# Reading side-chain swaps in a minibinder for a MarR family regulator

The target is a MarR family transcriptional regulator for hemolysin from Fournierella massiliensis, and the binder is a 69-residue miniprotein with three helices. Every structure and binding effect described here is a computational prediction, not a measurement.

Target sequence: MELVNGLRVITRFYDTQRRAVCRRLGISQMEFDILVFLHNNPGRDTARDIVALRGLPKSNVSQAVEVLMGKGMLARRQDAEDRRRVHLSLTEEADRLMPELLAAQQTFWEQAFRDFSAEDAACFAALYGRIVNNLAGKGENRNE

Starting binder: SEDERRNRRIERSLERMAFALRSRDPHGFFEQARRAAEDMAAGPPEVVRPEDVAALYHLLVLFVRRAVQ

The predicted pose of the binder on its target:
Amino acid sequence: MELVNGLRVITRFYDTQRRAVCRRLGISQMEFDILVFLHNNPGRDTARDIVALRGLPKSNVSQAVEVLMGKGMLARRQDAEDRRRVHLSLTEEADRLMPELLAAQQTFWEQAFRDFSAEDAACFAALYGRIVNNLAGKGENRNE
Amino acid sequence: SEDERRNRRIERSLERMAFALRSRDPHGFFEQARRAAEDMAAGPPEVVRPEDVAALYHLLVLFVRRAVQ
Repeated sequence: MELVNGLRVITRFYDTQRRAVCRRLGISQMEFDILVFLHNNPGRDTARDIVALRGLPKSNVSQAVEVLMGKGMLARRQDAEDRRRVHLSLTEEADRLMPELLAAQQTFWEQAFRDFSAEDAACFAALYGRIVNNLAGKGENRNE
Repeated sequence: SEDERRNRRIERSLERMAFALRSRDPHGFFEQARRAAEDMAAGPPEVVRPEDVAALYHLLVLFVRRAVQ
């Protein structure tokens, strides 16, 4: 329960920041997600990749791709060997907007980890590791 | 069964968290973390695989480490 509630707080904060950027730039949140995905994952450039690896609904991705192409932010290329496979690339217009999209992610990092030091992170990881070691149990008491 | 489908969804969410971590996608990472946690809470606790719970927390720790590097 605490974990689910905490994750909901985190995702709501990010959704709010993303919505503000999307409203200013005239794109949908799905369009935002697609553009950032393609930027961050240059070897993963198909709608199928976006659906599978980002976990986004297939129909919504298809619709958003069409809209982004109409806005001049994506280009499409049909695969030479599989006619159902469509490769997507970011255009100059998308690249021009990309710094603002990435800044939304950076704002999230800055707010979430405000007053958080590298030492805090190392301590967090060490405490987790201690739990894992305690429960690893060297408990190979298979022949009890 | 619904329990088996839920567990497969949890595992897919964990895989997507790992992918998001490597691709520096914090939004995708926490979205998938939320989905995994919600699926874990939605069914009987005894059906949730302990290794999946451990994997979720491990990914969260790795994310924090990466965030401050």

The binder's first helix lies against target Phe37, Asn41, Arg44 and the stretch from Ala52 to Gly55. Its second runs along the target's N-terminal helix and also reaches Arg54 and Phe108. Its third meets a largely aromatic surface that includes target Trp109, Phe113, Phe124 and Tyr128.

Each design is made from the best so far, called the reference, and compared with it. Swaps always refer to the binder.

## Design 1: M40L

What happens to affinity when M40L is introduced?

Result: Predicted affinity holds about steady. Neither methionine nor leucine at this second-helix position keeps a steady contact with the target, which may be why exchanging these hydrophobic residues matters little. The swap is not kept.

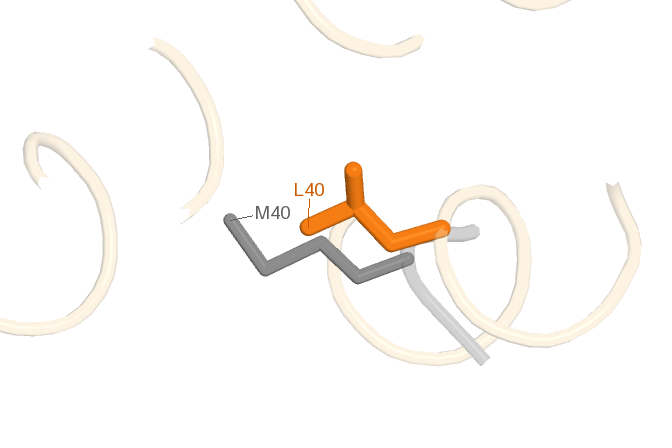
M40L, with the old side chain gray and the new one orange; target residues are blue in these close-ups, but none is near enough to appear here. Dashes in these pictures mark polar contacts in a single prediction; a bond that most other predictions lack is treated as absent in the text.

## Design 2: F30Y, E31W and F63Y

How do F30Y, E31W and F63Y affect the bound state?

Result: It is predicted to be greatly destabilised, and no reliable pose emerges. In the reference, binder Phe30 rests on target Leu7, Ile10 and Phe108, Phe63 rests on target Trp109, and Glu31 only grazes the target. Hydroxyls may suit these greasy sites poorly, or tryptophan may be too bulky; the effects cannot be separated.

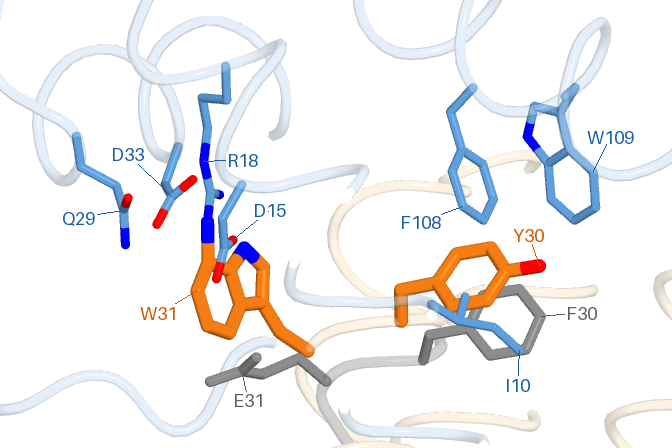
F30Y and E31W with target Ile10, Asp15, Arg18, Asp33 and Phe108.

## Design 3: A37V, V61A and V64A

What do A37V, V61A and V64A do to affinity?

Result: They lower it in the prediction, leaving the pose uncertain. Binder Val61 and Val64 normally cover target Phe124, with Val61 also on Tyr128, so alanines could leave gaps. Valine could also crowd the spot where binder Ala37 meets target Leu3.

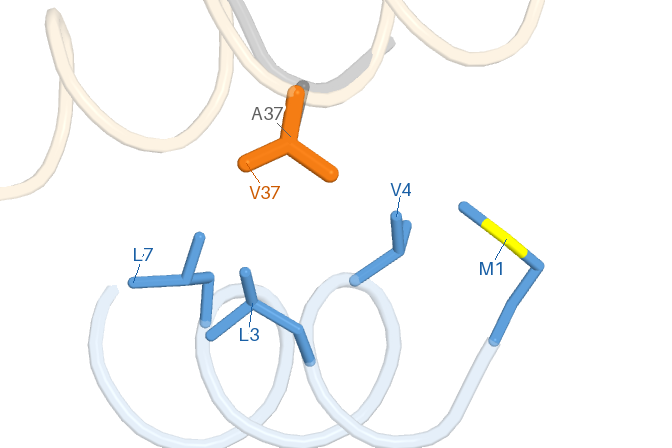
A37V with target Met1, Leu3, Val4 and Leu7.

## Design 4: R34P and H58N

Following R34P and H58N, how does the design compare with the reference?

Result: It is predicted to bind far worse, with no dependable placement. Binder Arg34 had lain along target Leu7, Arg8 and Thr11, and His58 against target Tyr128. Proline lacks the backbone NH that a helix needs, making it a likely culprit, though losing the histidine ring may contribute.

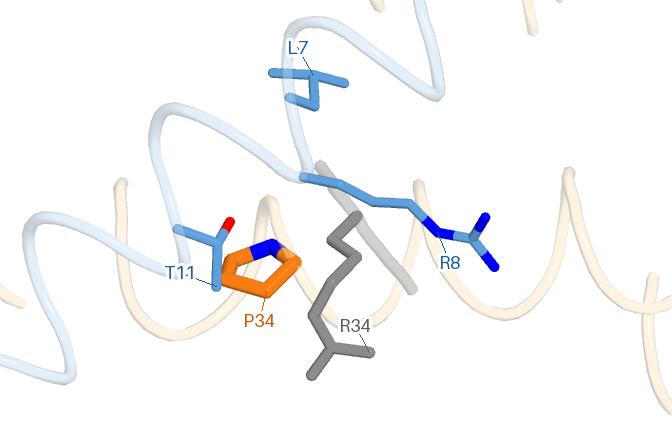
R34P with target Leu7, Arg8 and Thr11.

## Design 5: R35L

Does R35L give better affinity than the reference has?

Result: No, predicted affinity is about equal. Leucine gives up binder Arg35's hydrogen bond to the target's Gly55 backbone. Binder Gln32 also loses its bond to the target's Arg54 backbone, while Glu31 gains a salt bridge with that arginine. These changes may offset one another. The starting design remains the reference.

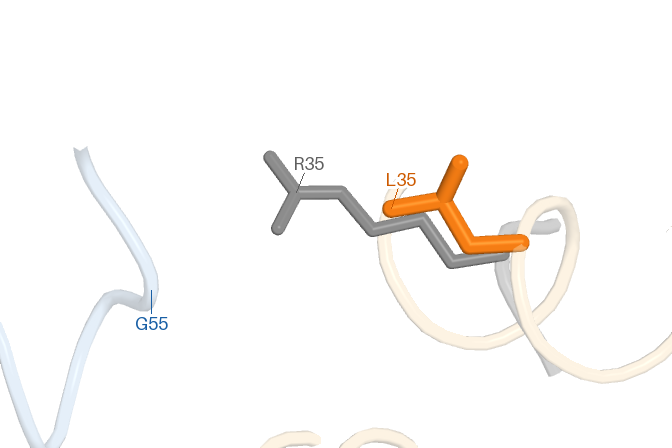
R35L beside target Gly55.

## Design 6: G28N

What happens to affinity with G28N?

Result: Predicted affinity rises. Binder Gly28, early in the second helix, hardly reaches target Arg54. Asparagine lies against that residue and hydrogen-bonds to the target's Leu53 backbone, apparently outweighing a lost salt bridge between binder Asp25 and target Arg54. This design becomes the reference.

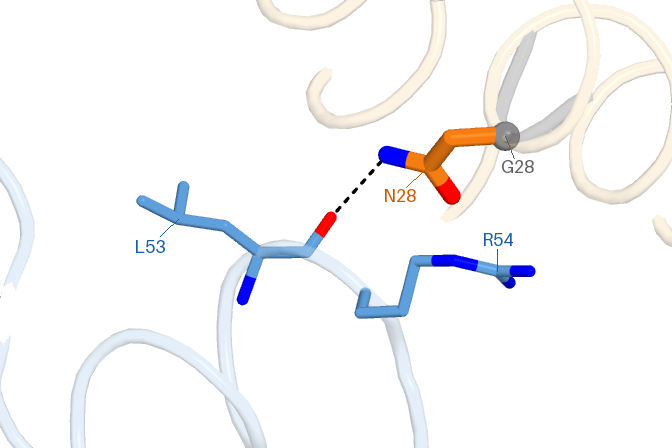
G28N with target Leu53 and Arg54.

## Design 7: N28Q

How would you characterise the impact of N28Q on the bound state?

Result: The modelled bound state is destabilised. Glutamine keeps both of asparagine's contacts and even adds a hydrogen bond to target Arg54. Elsewhere, however, binder Ser23, Phe63 and Val64 lose contacts with target Asn41, Phe113 and Phe116, respectively. The extra methylene may nudge the whole binder out of position, so Asn28 stays.

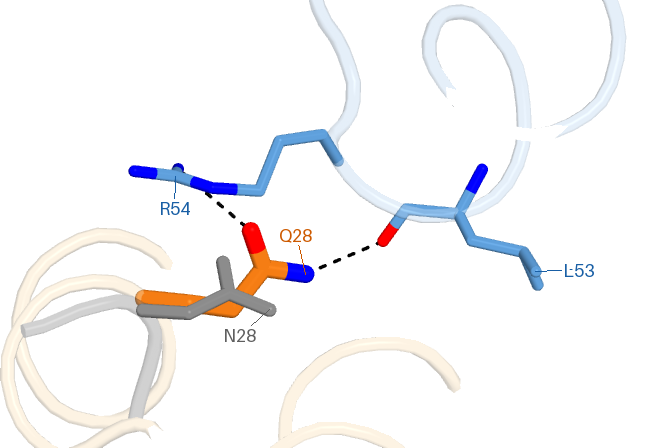
N28Q with target Leu53 and Arg54.

## Design 8: L60Y and F63M

What do L60Y and F63M do to affinity?

Result: They lower predicted affinity sharply. In the third helix, Tyr60 presses on target Leu3, which leucine only brushed, and Met63 keeps phenylalanine's partners, target Trp109 and Phe113. Binder Phe30 loses touch with target Leu7, but the contacts alone do not explain so large a drop.

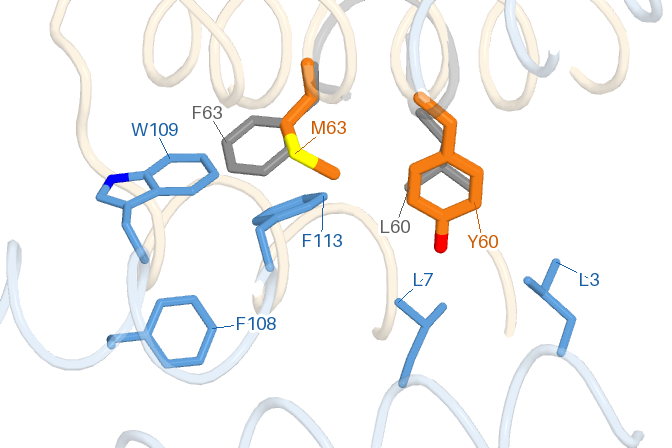
L60Y and F63M with target Leu3, Leu7, Phe108, Trp109 and Phe113.

## Design 9: R16G

After R16G, how does binding compare with the reference?

Result: It is predicted to be much weaker, and the binder cannot be placed with confidence. Arg16, in the first helix, hydrogen-bonds to the target's Ala52 backbone and lies across Leu53 and Gly55. Glycine removes all of this and may loosen the helix too. As a lone swap, it shows that this position matters.

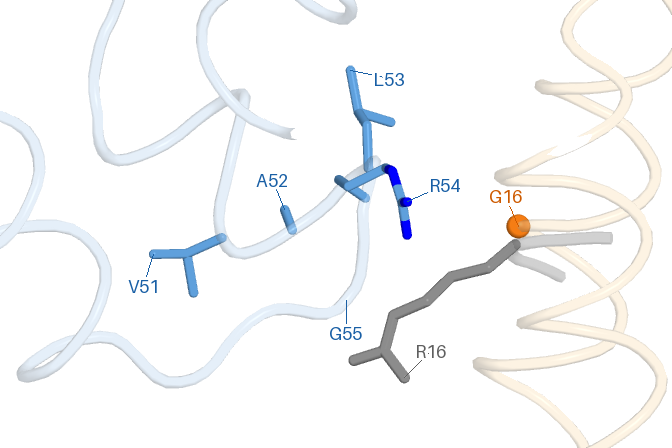
R16G with target Val51 through Gly55.

## Design 10: N28F and H58W

Do N28F and H58W improve on the reference's affinity?

Result: No, predicted affinity is poorer. Binder Phe28 touches target Leu53 and Arg54 but cannot make asparagine's hydrogen bond, while Trp58 meets target Ile131 instead of Tyr128. Binder Ser23 and His27 also lose hydrogen bonds, and gains elsewhere, including Phe63 on target Phe108, seem not to compensate.

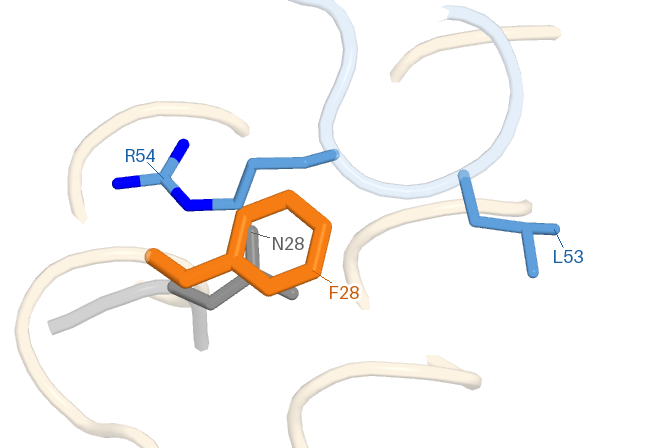
N28F with target Leu53 and Arg54.

## Design 11: R16V, F63I and V68P

What becomes of affinity with R16V, F63I and V68P?

Result: Predicted affinity falls steeply, with no trustworthy pose. Valine cannot reproduce binder Arg16's bond to target Ala52. Isoleucine removes the ring that met target Trp109 and Phe113, and proline may distort the helix end where Val68 met target Phe116 and Ala121. Any of these could contribute.

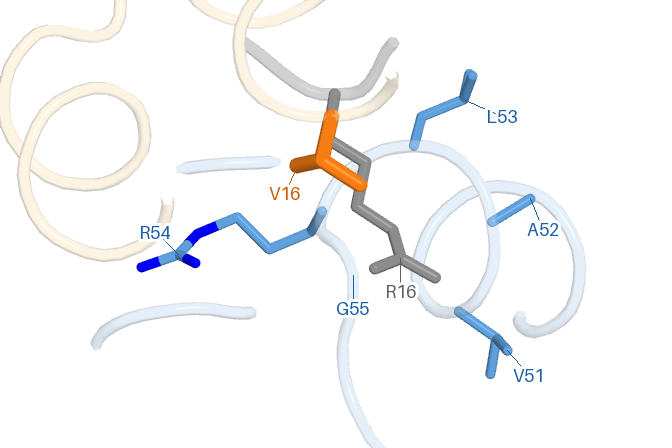
R16V with target Val51 through Gly55.

## Design 12: H27N and F30L

How do H27N and F30L affect the bound state?

Result: It is predicted to be stabilised. Binder His27 lay against target Tyr14 and Arg18 and hydrogen-bonded to Arg54; Asn27 instead bonds to target Tyr14 and Asp33 and touches Val36. Leu30 keeps target Phe108 and trades Leu7 and Ile10 for Tyr14.

Nearby, binder Asp25 gains hydrogen bonds to target Asn40 and Asn41, although Phe19, Pro26 and Arg34 each lose a packing contact. The smaller side chains may let this region settle into a better polar network. Credit belongs to the pair, and both enter the reference.

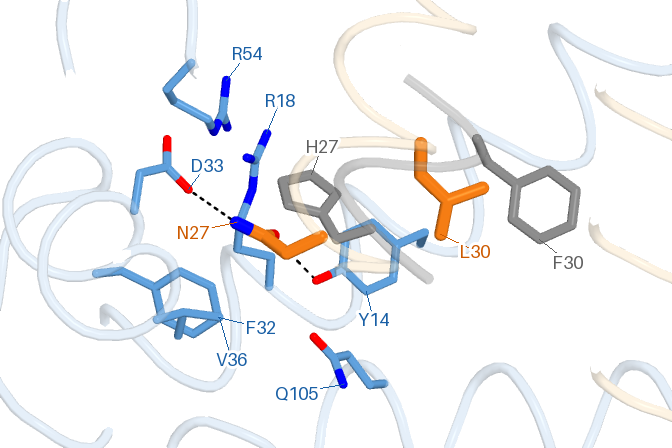
H27N and F30L with target Tyr14, Arg18, Asp33, Val36 and Arg54.

## Design 13: N28Y and V68M

What do N28Y and V68M do to affinity?

Result: They greatly lower it in the model, and the pose is unresolved. Tyrosine replaces the short amide that bonded to target Leu53, while methionine lengthens a side chain already touching target Phe113 and Ala121. Crowding at either site is plausible.

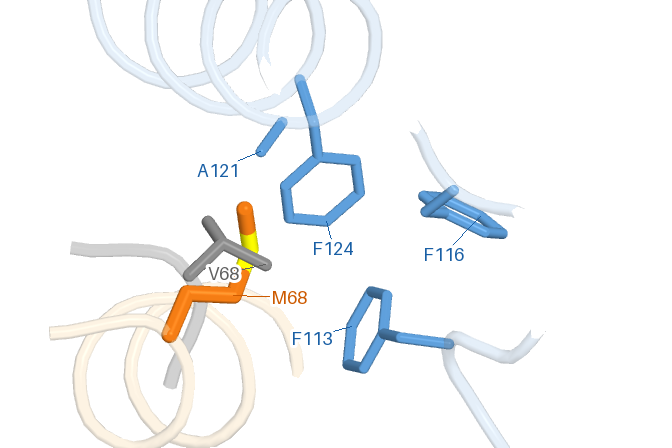
V68M with target Phe113, Phe116, Ala121 and Phe124.

## Design 14: R16M, E31D and A33S

Following R16M, E31D and A33S, how does the design compare with the reference?

Result: It is expected to bind far worse, and no convincing complex forms. Methionine lacks the donor groups that binder Arg16 offers target Ala52. Aspartate may be too short for Glu31's salt bridge with target Arg18, and serine adds polarity near target Leu7. None of these effects is isolated.

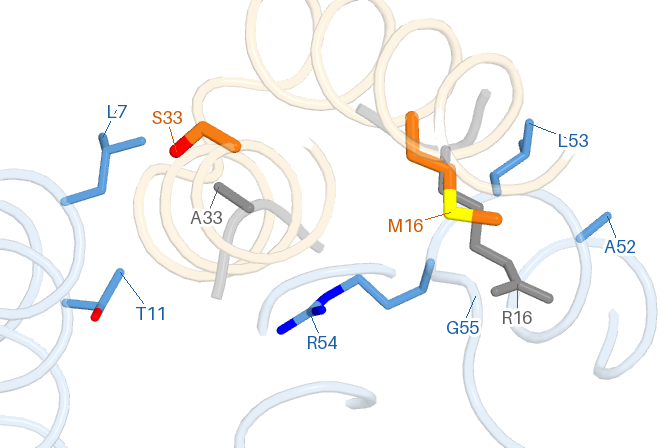
R16M and A33S with target Leu7, Thr11 and Ala52 through Gly55.

## Design 15: N28G, R34E and V53I

Do N28G, R34E and V53I give better affinity?

Result: No, predicted affinity is far poorer, with the binder's position in doubt. Glycine undoes the earlier gain at position 28. Glutamate reverses the charge where binder Arg34 rests on target Thr11, and isoleucine enlarges a residue that only skimmed target Leu3. Their shares in the loss are unknown.

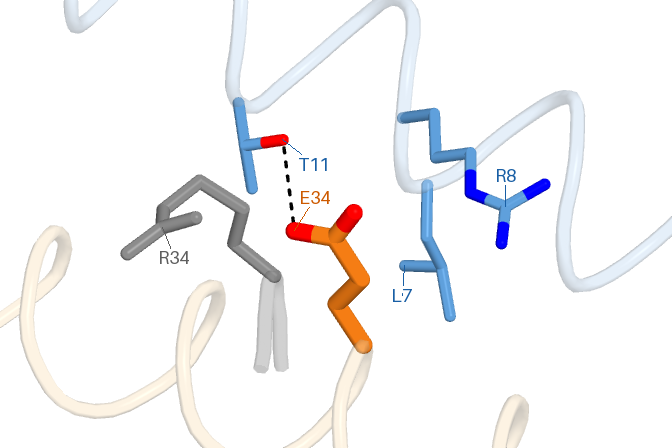
R34E with target Leu7, Arg8 and Thr11.

## Design 16: M40L

What happens to affinity when M40L is made in the present reference?

Result: Predicted affinity again holds about steady. Binder Met40 now touches target Val4, and leucine does the same, so either hydrophobic side chain seems adequate. The reference is unchanged.

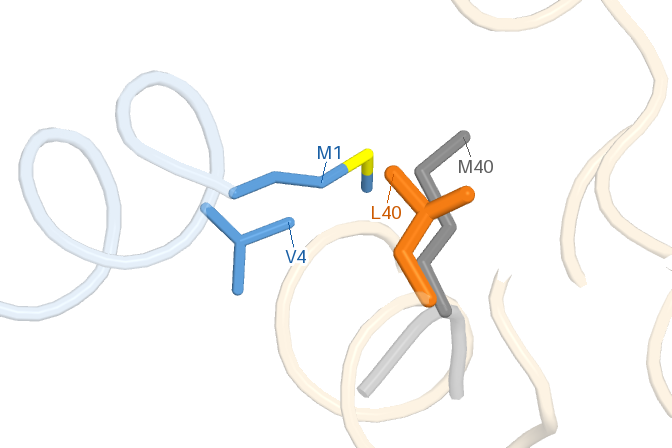
M40L with target Met1 and Val4.

## Design 17: L21I, M40L and L56I

What impact do L21I, M40L and L56I have on the bound state?

Result: The computed bound state is stabilised. Binder position 21 has no lasting target contact before or after, Leu40 stays on target Val4, and Ile56 keeps target Leu3 while losing Leu7. These contacts do not explain the gain. Since M40L alone made little difference, the isoleucines probably play a part, perhaps through the binder's internal packing. All three swaps are carried forward.

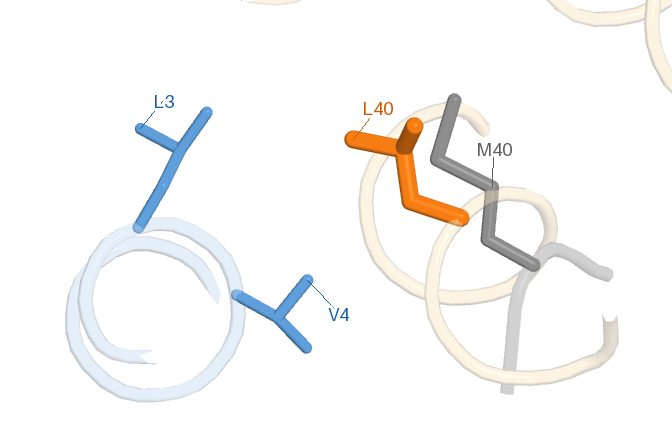
M40L with target Leu3 and Val4.

## Design 18: Y57W and A67M

What do Y57W and A67M do to affinity?

Result: They lower predicted affinity substantially. Binder Trp57 keeps target Leu3 and adds Tyr128. Met67 keeps target Trp109 but loses alanine's contact with Phe113, and binder Phe63 comes away from target Phe108. The added bulk may prevent the third helix from seating closely.

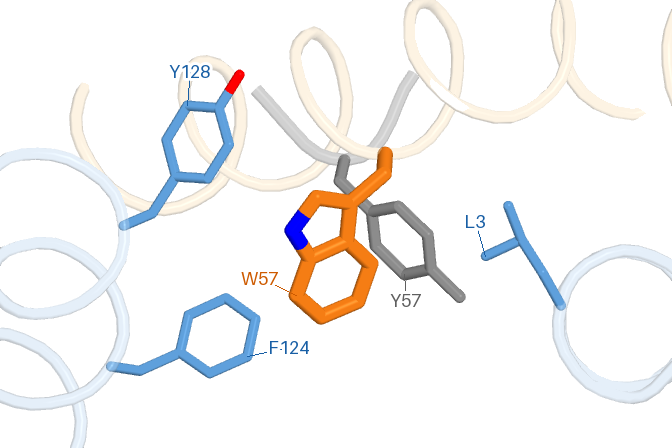
Y57W with target Leu3, Phe124 and Tyr128.

## Design 19: D25Y and A37N

With D25Y and A37N, how does binding compare with the reference?

Result: It is predicted to be far worse, and no pose is well supported. Tyrosine replaces the loop carboxylate that bonded to target Asn40 and Asn41, while asparagine puts a polar group where binder Ala37 met target Leu7. Either mismatch could be costly.

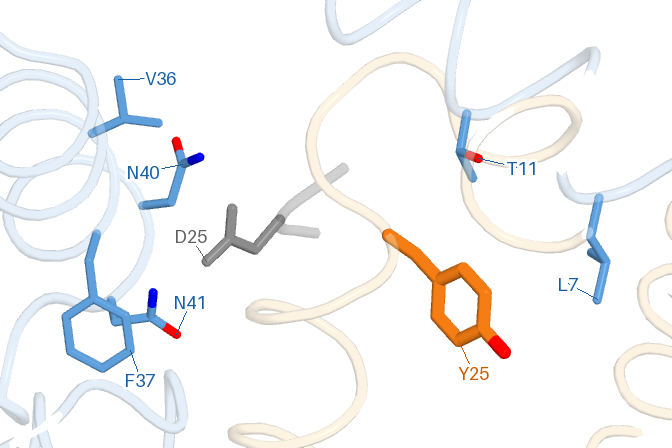
D25Y, with the variant laid onto the earlier design's pose, and target residues including Val36, Phe37, Asn40 and Asn41.

## The overall best design

Design 17 is the best, carrying L21I, H27N, G28N, F30L, M40L and L56I. It is predicted to bind far better than the starting design, with a confidently modelled interface.

Final binder: SEDERRNRRIERSLERMAFAIRSRDPNNFLEQARRAAEDLAAGPPEVVRPEDVAAIYHLLVLFVRRAVQ

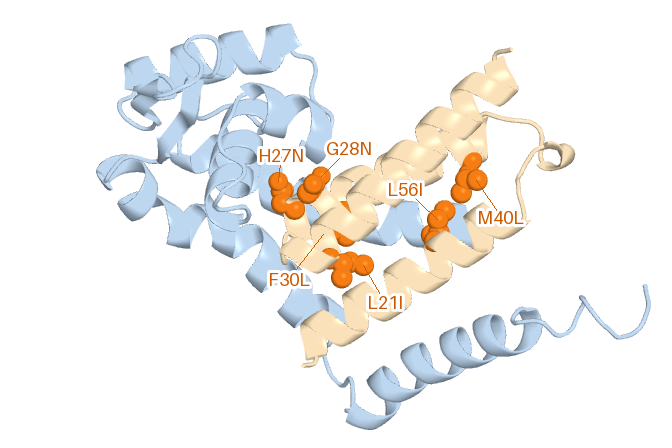
The whole final complex, with the target pale blue, the binder pale orange and side chains that differ from the start as orange spheres.

## What this target wants from a binder

The predictions favor well-sized polar side chains around target Ala52 to Gly55. Single swaps give the clearest evidence: arginine at binder position 16, bonding to the Ala52 backbone, and asparagine at 28, bonding to the Leu53 backbone. Even glutamine at 28 does worse, despite an extra hydrogen bond. Binder Arg35 appears replaceable.

They also favor binder Asn27 and Leu30 as a pair against target Tyr14, Asp33 and Phe108, with Asp25 and Ser23 bonding to the target's Asn40 and Asn41 region.

The remaining interface is largely hydrophobic. Binder Val61, Phe63, Val64, Ala67 and Val68 cover the target's aromatic surface, while Ala37, Leu40, Ile56, Tyr57 and Leu60 meet target Leu3, Val4 and Leu7. Methionine serves about as well as leucine at 40.

The predictions disfavor designs that remove Arg16, put proline in a helix, add bulky rings at positions 28, 57 or 60, trim the third helix's valines, or bring polar groups into the hydrophobic contacts. Apart from the loss of Arg16, these warnings come from combined swaps, so they are less certain for any one position.